Biochemist: A phenylalanine on one of the target's helices lies between the heavy and light chains of this antibody Fv. The target is a nucleotidyltransferase domain-containing protein from Coriobacteriia.

Its sequence is: MDTLNTKAIARAVAECAKPYPVREAYLFGSRARGDNDEASDIDLCIECNRGFTLFSLDSFARKLEAMLGRPVDIVCGEDSFYPRARERYLKDRLMVYTQS

The starting antibody is: VH: QVQLVESGGGVVRPGRSLRLSCAASGFTFSDYAMNWVRQAPGKGLEWVAYINKDGSEKYYRDSVKGRFTISRDDSKNTLYLQMNSLRTEDTAVYYCARAGFVKLPRGFYAIYMDVWGLGTTVTVSS VL: DIVMTQSPLSLSVTPGEPASISCRSSQSLVYRNGYSYLDWYLQKPGHSPQLLIYLASNRFSGVPDRFSGSGSGTEYTLKISRVEAEDVGVYYCMQLRQIPNTFGQGTKLEIK

Predicted starting complex, target first:
Amino acid sequence: MDTLNTKAIARAVAECAKPYPVREAYLFGSRARGDNDEASDIDLCIECNRGFTLFSLDSFARKLEAMLGRPVDIVCGEDSFYPRARERYLKDRLMVYTQS
Amino acid sequence: QVQLVESGGGVVRPGRSLRLSCAASGFTFSDYAMNWVRQAPGKGLEWVAYINKDGSEKYYRDSVKGRFTISRDDSKNTLYLQMNSLRTEDTAVYYCARAGFVKLPRGFYAIYMDVWGLGTTVTVSS
Amino acid sequence: DIVMTQSPLSLSVTPGEPASISCRSSQSLVYRNGYSYLDWYLQKPGHSPQLLIYLASNRFSGVPDRFSGSGSGTEYTLKISRVEAEDVGVYYCMQLRQIPNTFGQGTKLEIK
């Protein structure tokens, strides 16, 4: 049985992120809180290097979806959240990738 | 002064290969992503391929995936399109185009095609 | 693929009169950052294309201010406030919201 946990997500992100200007990636939402079910989307927030485009975002998300078997939603930067949502994001997030 | 010049077009039979080149001058080539766009005779524009500035991201239209390869050599200020297994529907004028950009919040870039070459003609016929 | 549909496909305009070209997309071109990823290009007869408008409404450097772009979502418009003879050619909208990038079929503008 495939179980989609934080370690599996982190491995997929590390494999898929290499060709993209991704500096860091954080899991958030229900899967970061642990209140998800198997059908839940995978929510990621990335911190980008210069040159990240919508092409980068779309291609990266599609590769992750193919590997993980669930929809992947990606936003770029913690400023993607309104202030109250940003506070919750910062509290609940789990780092799943950092560029070495 | 900013200039793109395509070359390598010609007349070939189906199934053959061609390599297009696009020589860049008047700007720092390594700072820019690049595109290939084609136009069949009497038809509209059709995006073909994109390569980012360091070559780590390459994207293609579905009809050319597996047959065409975009590449760049920054030491020669040159963009390439390797076209294998050519088909009659690949007949077109091929333009290279520089991806200009504007910075958006949160590290995003939006791109557009701000500098275009004059085109090189590829004819694929029996 | 996002399908881009232009109308009209051909337009004949008296010099000095306004012209309007529409571009409709099969999906929204707006990303959650609020920007519409839509460009307008002009191809004059015998020439390669040139950029007019990017991000739906921004005039590219050197483009006369008689050109303006507007719209959001799935509906976009290029307007020329007073058509001049040099404006003859084929106008293309292009979406950059997702891969593959796609053009409209083109709108040919002619002078009466």

Structural biologist: That is target Phe55. Numbering runs sequentially along each chain, without an antibody scheme. Every structure and outcome here is computed, not measured.

Biochemist: Heavy Tyr59 rests against target Phe55 and Ser59. Is heavy Y59N worth pursuing for binding?

Structural biologist: No, it is predicted to bind far worse, with no reliable placement on the target. Asparagine probably cannot replace the ring's broad contact with target Phe55.

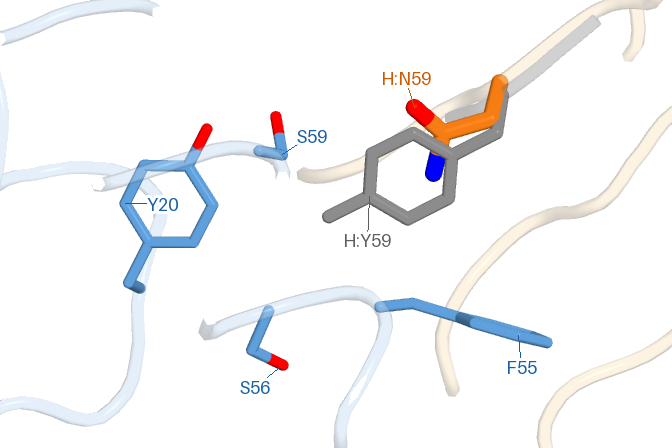
Heavy Y59N overlaid on the earlier pose, with the old side chain gray, the new one orange, and target Tyr20, Phe55, Ser56 and Ser59 blue. Here and below, any dashes link polar atoms that lie close in one sampled model; only those that persist from model to model count as bonds in the text.

Biochemist: Heavy Tyr50 also meets target Phe55. Would ordering heavy Y50N give me a better binder?

Structural biologist: No, a much worse one in the prediction, and the docking becomes uncertain. A small polar residue likely leaves a gap beside the phenylalanine.

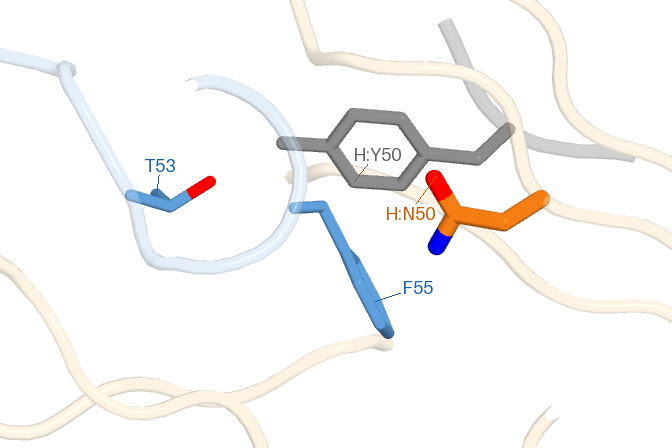
Heavy Y50N beside target Thr53 and Phe55.

Biochemist: Heavy Arg106, in CDR-H3, lies against target Cys76, Asp79 and Ser80. Does heavy R106L bind better or worse than the running best?

Structural biologist: Neither; predicted binding is about the same, so arginine stays. Leucine still reaches target Asp79 and Ser80, suggesting the positive charge is dispensable.

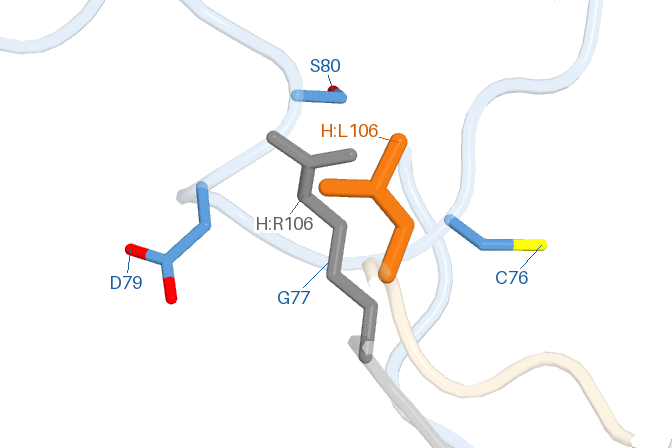
Heavy R106L with target Cys76, Asp79 and Ser80.

Biochemist: Back to the tyrosine against target Phe55 and Ser59. Tell me plainly whether heavy Y59I helps or harms.

Structural biologist: It harms predicted binding badly, leaving no trustworthy complex. Since both isoleucine and asparagine fall short, the flat ring seems to matter beyond simple hydrophobicity.

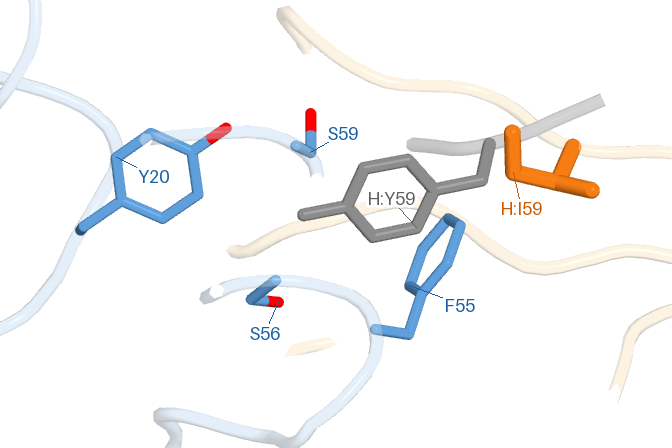
Heavy Y59I near target Phe55 and Ser59.

Biochemist: Consider light Y37M, where the tyrosine touches target Leu54. Does it raise, lower or preserve binding?

Structural biologist: It lowers modelled binding sharply, and no convincing arrangement emerges. Flexible methionine may support that leucine less well than a rigid ring.

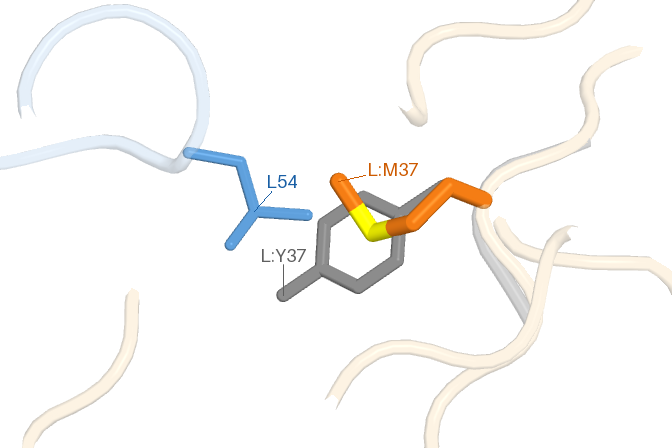
Light Y37M overlaid on the earlier pose, beside target Leu54.

Biochemist: Heavy Ser56 hydrogen-bonds to the backbone of target Pro19. Heavy Glu57 touches target Tyr20 and hydrogen-bonds to target Ser56. Is binding worse or better with heavy S56D+E57V?

Structural biologist: Far worse, as computed, with the antibody's position unresolved. Losing those hydrogen bonds could explain it, but neither mutation can be blamed alone.

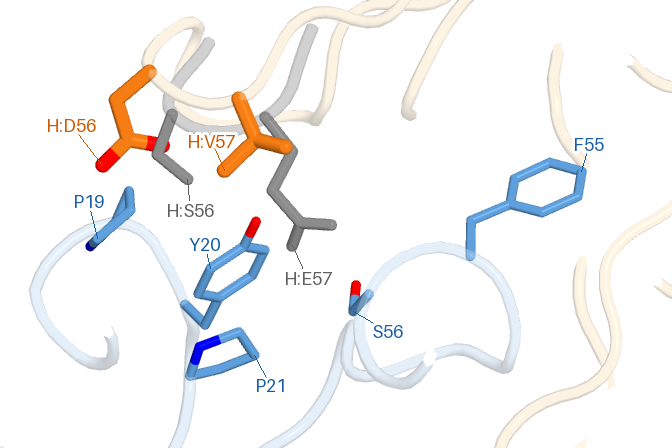
Heavy S56D+E57V with target Pro19, Tyr20 and Ser56.

Biochemist: Heavy Phe108 contacts target Phe52, Leu54 and Cys76. Is heavy F108Y worth pursuing?

Structural biologist: Yes, it is predicted to bind better and becomes the running best. Tyrosine meets target Phe52, Thr53 and Cys76, while heavy Phe101 gains contact with target Arg50. The benefit may come from CDR-H3 settling differently.

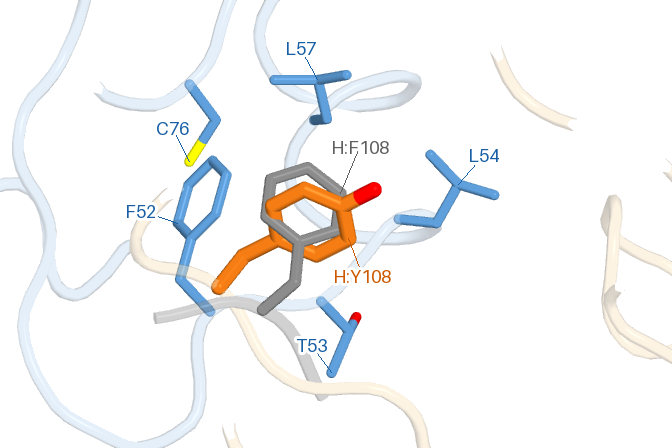
Heavy F108Y among target Phe52, Thr53, Leu54 and Cys76.

Biochemist: Heavy Glu57 engages target Tyr20 and Ser56, while heavy Pro105 only grazes target Asp79. Would heavy E57Y+P105H give me a better binder than I have now?

Structural biologist: No, the expected binding is far worse, without a dependable docking. Both pairs that replace heavy Glu57 fare poorly, hinting that its hydrogen bond matters, though losing proline could also disturb CDR-H3.

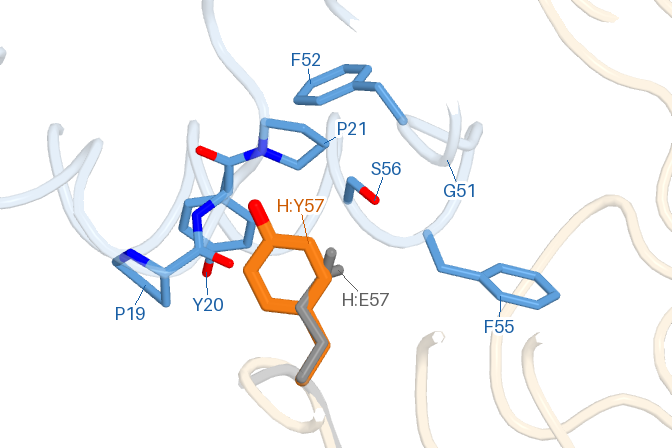
Heavy E57Y overlaid on the earlier pose, near target Tyr20, Phe55 and Ser56.

Biochemist: I'm weighing heavy R106Y. The arginine currently touches target Asp79 and Ser80. Does the variant bind better or worse than the running best?

Structural biologist: Worse; predicted binding drops. Tyrosine keeps both partners and the light chain gains contacts, but heavy Lys53 comes close to target Arg50. Repulsion between those positive charges may outweigh the gains.

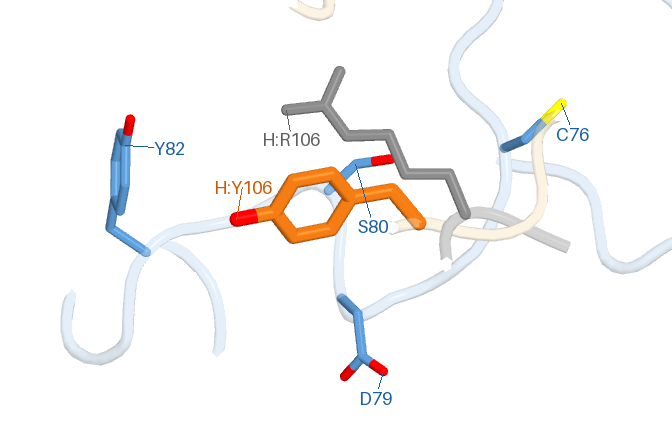
Heavy R106Y with target Asp79, Ser80 and Tyr82.

Biochemist: Heavy Leu104 has no consistent contact with the target. Does heavy L104P help or harm?

Structural biologist: It helps in the prediction and is carried forward. Proline makes no lasting contact either, but heavy Tyr108 now reaches target Ile46 and Leu57 and hydrogen-bonds to the backbone of target Ile74. Proline's restricted backbone plausibly holds the loop in a shape that fits.

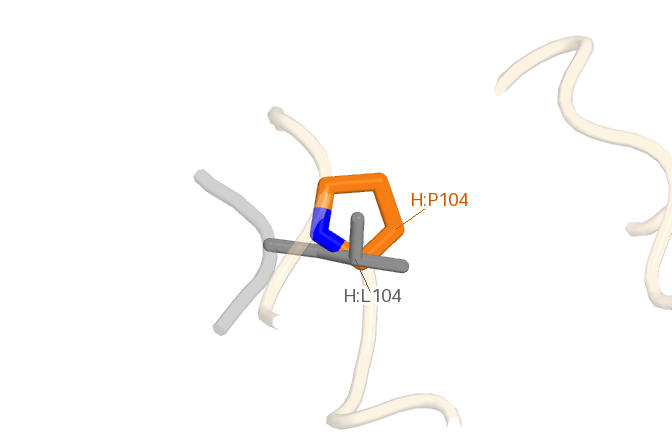
Heavy L104P, with no target residue near enough to draw.

Biochemist: Consider heavy S56G, at the serine bonded to target Pro19's backbone. Does it raise, lower or preserve binding?

Structural biologist: It preserves predicted binding, and the running best is unchanged. Glycine only brushes target Pro19, so that hydrogen bond appears expendable. Heavy Arg106 also loses a backbone hydrogen bond to target Asp79, and heavy Tyr108 leaves target Ile46.

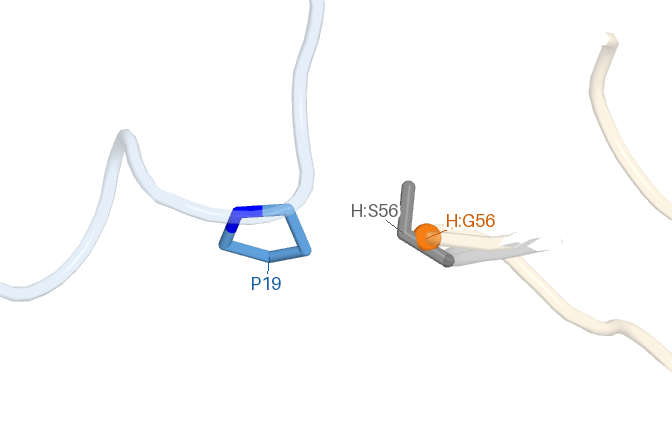
Heavy S56G beside target Pro19.

Biochemist: Heavy Tyr109 lies along the target loop from Asn49 to Phe52, pairing backbone to backbone with Phe52. Is binding worse or better with heavy Y109H?

Structural biologist: Much worse, as modelled, with no clear binding geometry. Histidine has the same backbone, so its smaller, more polar ring is the likely problem.

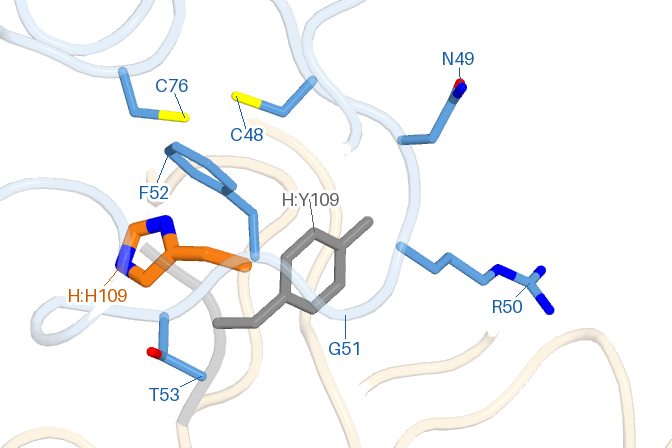
Heavy Y109H along target Asn49, Arg50, Gly51 and Phe52.

Biochemist: Heavy Ser56 still bonds to target Pro19. Heavy Tyr108 sits among target Ile46, Phe52, Leu54 and Leu57, hydrogen-bonding to the target backbone at Ile74, Val75 and Cys76. Is heavy S56G+Y108F worth pursuing?

Structural biologist: Yes, predicted binding improves, and both mutations join the running best. Glycine just skims target Pro19. Phenylalanine gives up the tyrosine's hydrogen bonds but keeps its packing and adds target Cys48.

Because S56G alone is neutral, the gain points to Y108F, at least alongside glycine. That reverses the earlier preference; perhaps with heavy Pro104 the ring sits deeper, where burying a hydroxyl costs more than its bonds repay.

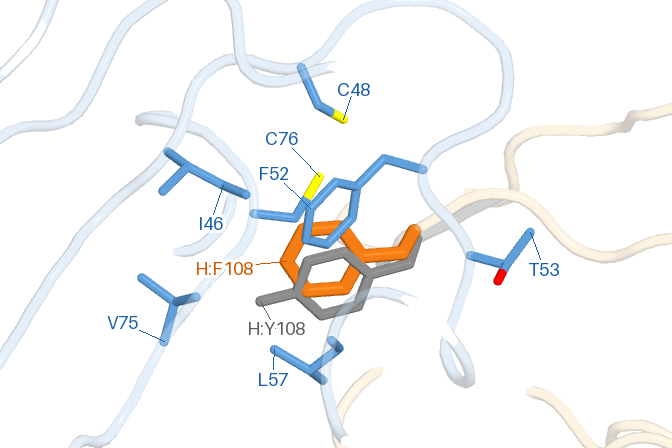
Heavy Y108F among target Ile46, Cys48, Phe52, Leu57 and Cys76.

Biochemist: Heavy Tyr59 touches target Phe55 and Ser59 and now bonds to the former's backbone. Heavy Tyr109 covers target Arg50 through Thr53. Would ordering heavy Y59D+Y109F give me a better binder?

Structural biologist: No, a far worse one by prediction. The antibody shifts, aspartate hardly reaches target Phe55, and heavy Tyr50 loses it too. Heavy Phe109 keeps the backbone pairing. Earlier trials make Y59D the likelier cause, although this one cannot separate the two.

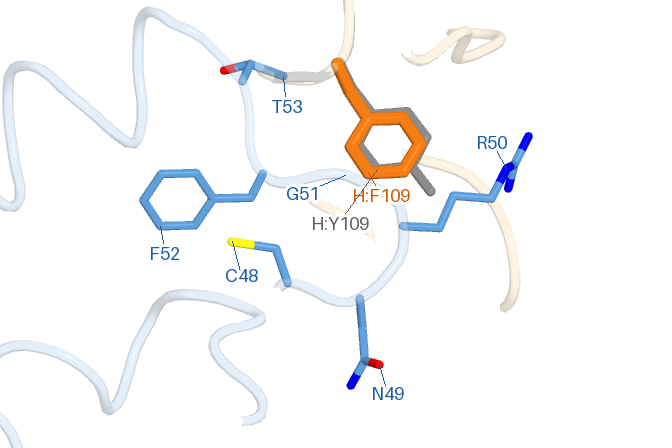
Heavy Y109F with target Asn49, Arg50 and Phe52.

Biochemist: Heavy Tyr50 flanks target Phe55, and heavy Phe108 fills the pocket around target Ile46, Phe52 and Leu57. Does heavy Y50F+F108S bind better or worse than the running best?

Structural biologist: Neither; computed binding is about the same, and the pair is not kept. Heavy Phe50 still meets target Phe55, suggesting the ring suffices. Serine retains only target Phe52, Thr53 and Leu54. Heavy Arg106 regains its backbone bond to target Asp79, but the contacts don't really explain why losing so much packing is tolerated.

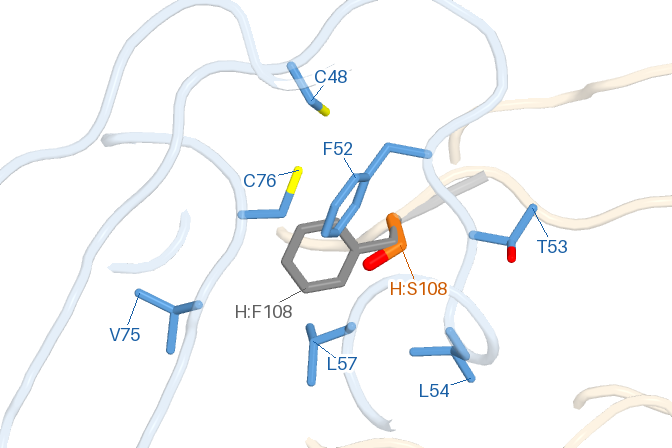
Heavy F108S with target Phe52, Thr53, Leu54 and Leu57.

Biochemist: Light Ile99 also borders target Phe55. Plainly, does light I99L help or harm?

Structural biologist: Neither, really, in the prediction, so isoleucine stays. Leucine keeps the contact, presumably because it offers similar hydrophobic bulk.

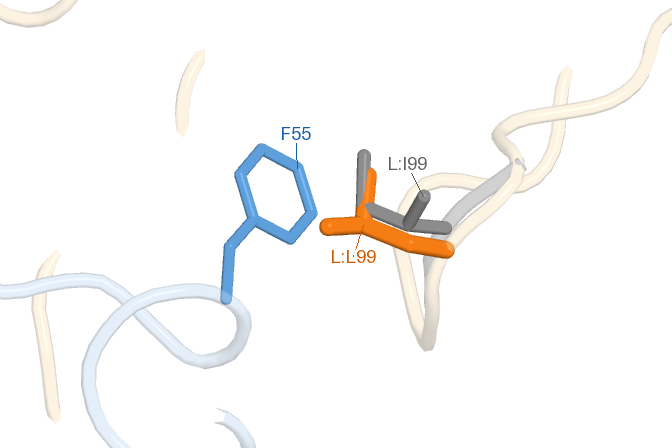
Light I99L beside target Phe55.

Biochemist: Which design ranks best overall?

Structural biologist: The one carrying heavy S56G+L104P, with heavy Phe108 as at the start. It is predicted to bind far better than the starting antibody, with a confidently modelled interface.

Its sequence is: VH: QVQLVESGGGVVRPGRSLRLSCAASGFTFSDYAMNWVRQAPGKGLEWVAYINKDGGEKYYRDSVKGRFTISRDDSKNTLYLQMNSLRTEDTAVYYCARAGFVKPPRGFYAIYMDVWGLGTTVTVSS VL: DIVMTQSPLSLSVTPGEPASISCRSSQSLVYRNGYSYLDWYLQKPGHSPQLLIYLASNRFSGVPDRFSGSGSGTEYTLKISRVEAEDVGVYYCMQLRQIPNTFGQGTKLEIK

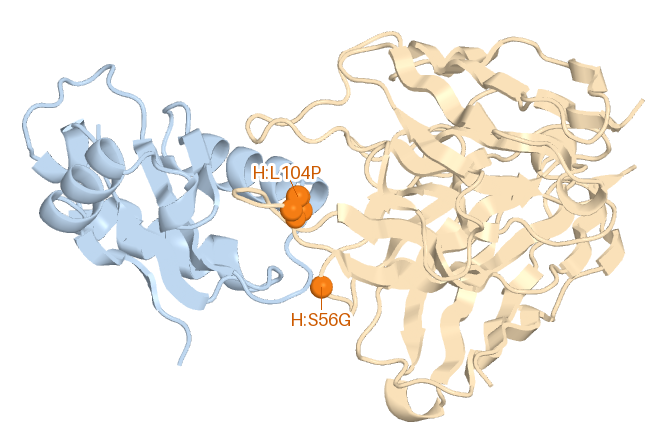
The whole final complex, target pale blue and antibody pale orange, with the changes from the start as orange spheres.

Biochemist: So what does this target want from a binder?

Structural biologist: The predictions favor aromatic rings around target Leu54 and Phe55: tyrosines at heavy 59 and light 37, and tyrosine or possibly phenylalanine at heavy 50, supported by isoleucine or leucine at light 99. They also favor heavy Tyr109 along the target's Arg50 to Phe52 stretch, and proline at heavy 104, probably for loop shape. With that proline and heavy Gly56, phenylalanine outranks tyrosine at heavy 108, though serine is tolerated alongside heavy Y50F.

Heavy Glu57 is prudent to keep, on evidence from paired mutations only. Heavy 56 accepts serine or glycine, and heavy 106 arginine or leucine. The predictions argue against tyrosine at heavy 106, histidine at heavy 109, and nonaromatic replacements for the tyrosines around target Leu54 and Phe55.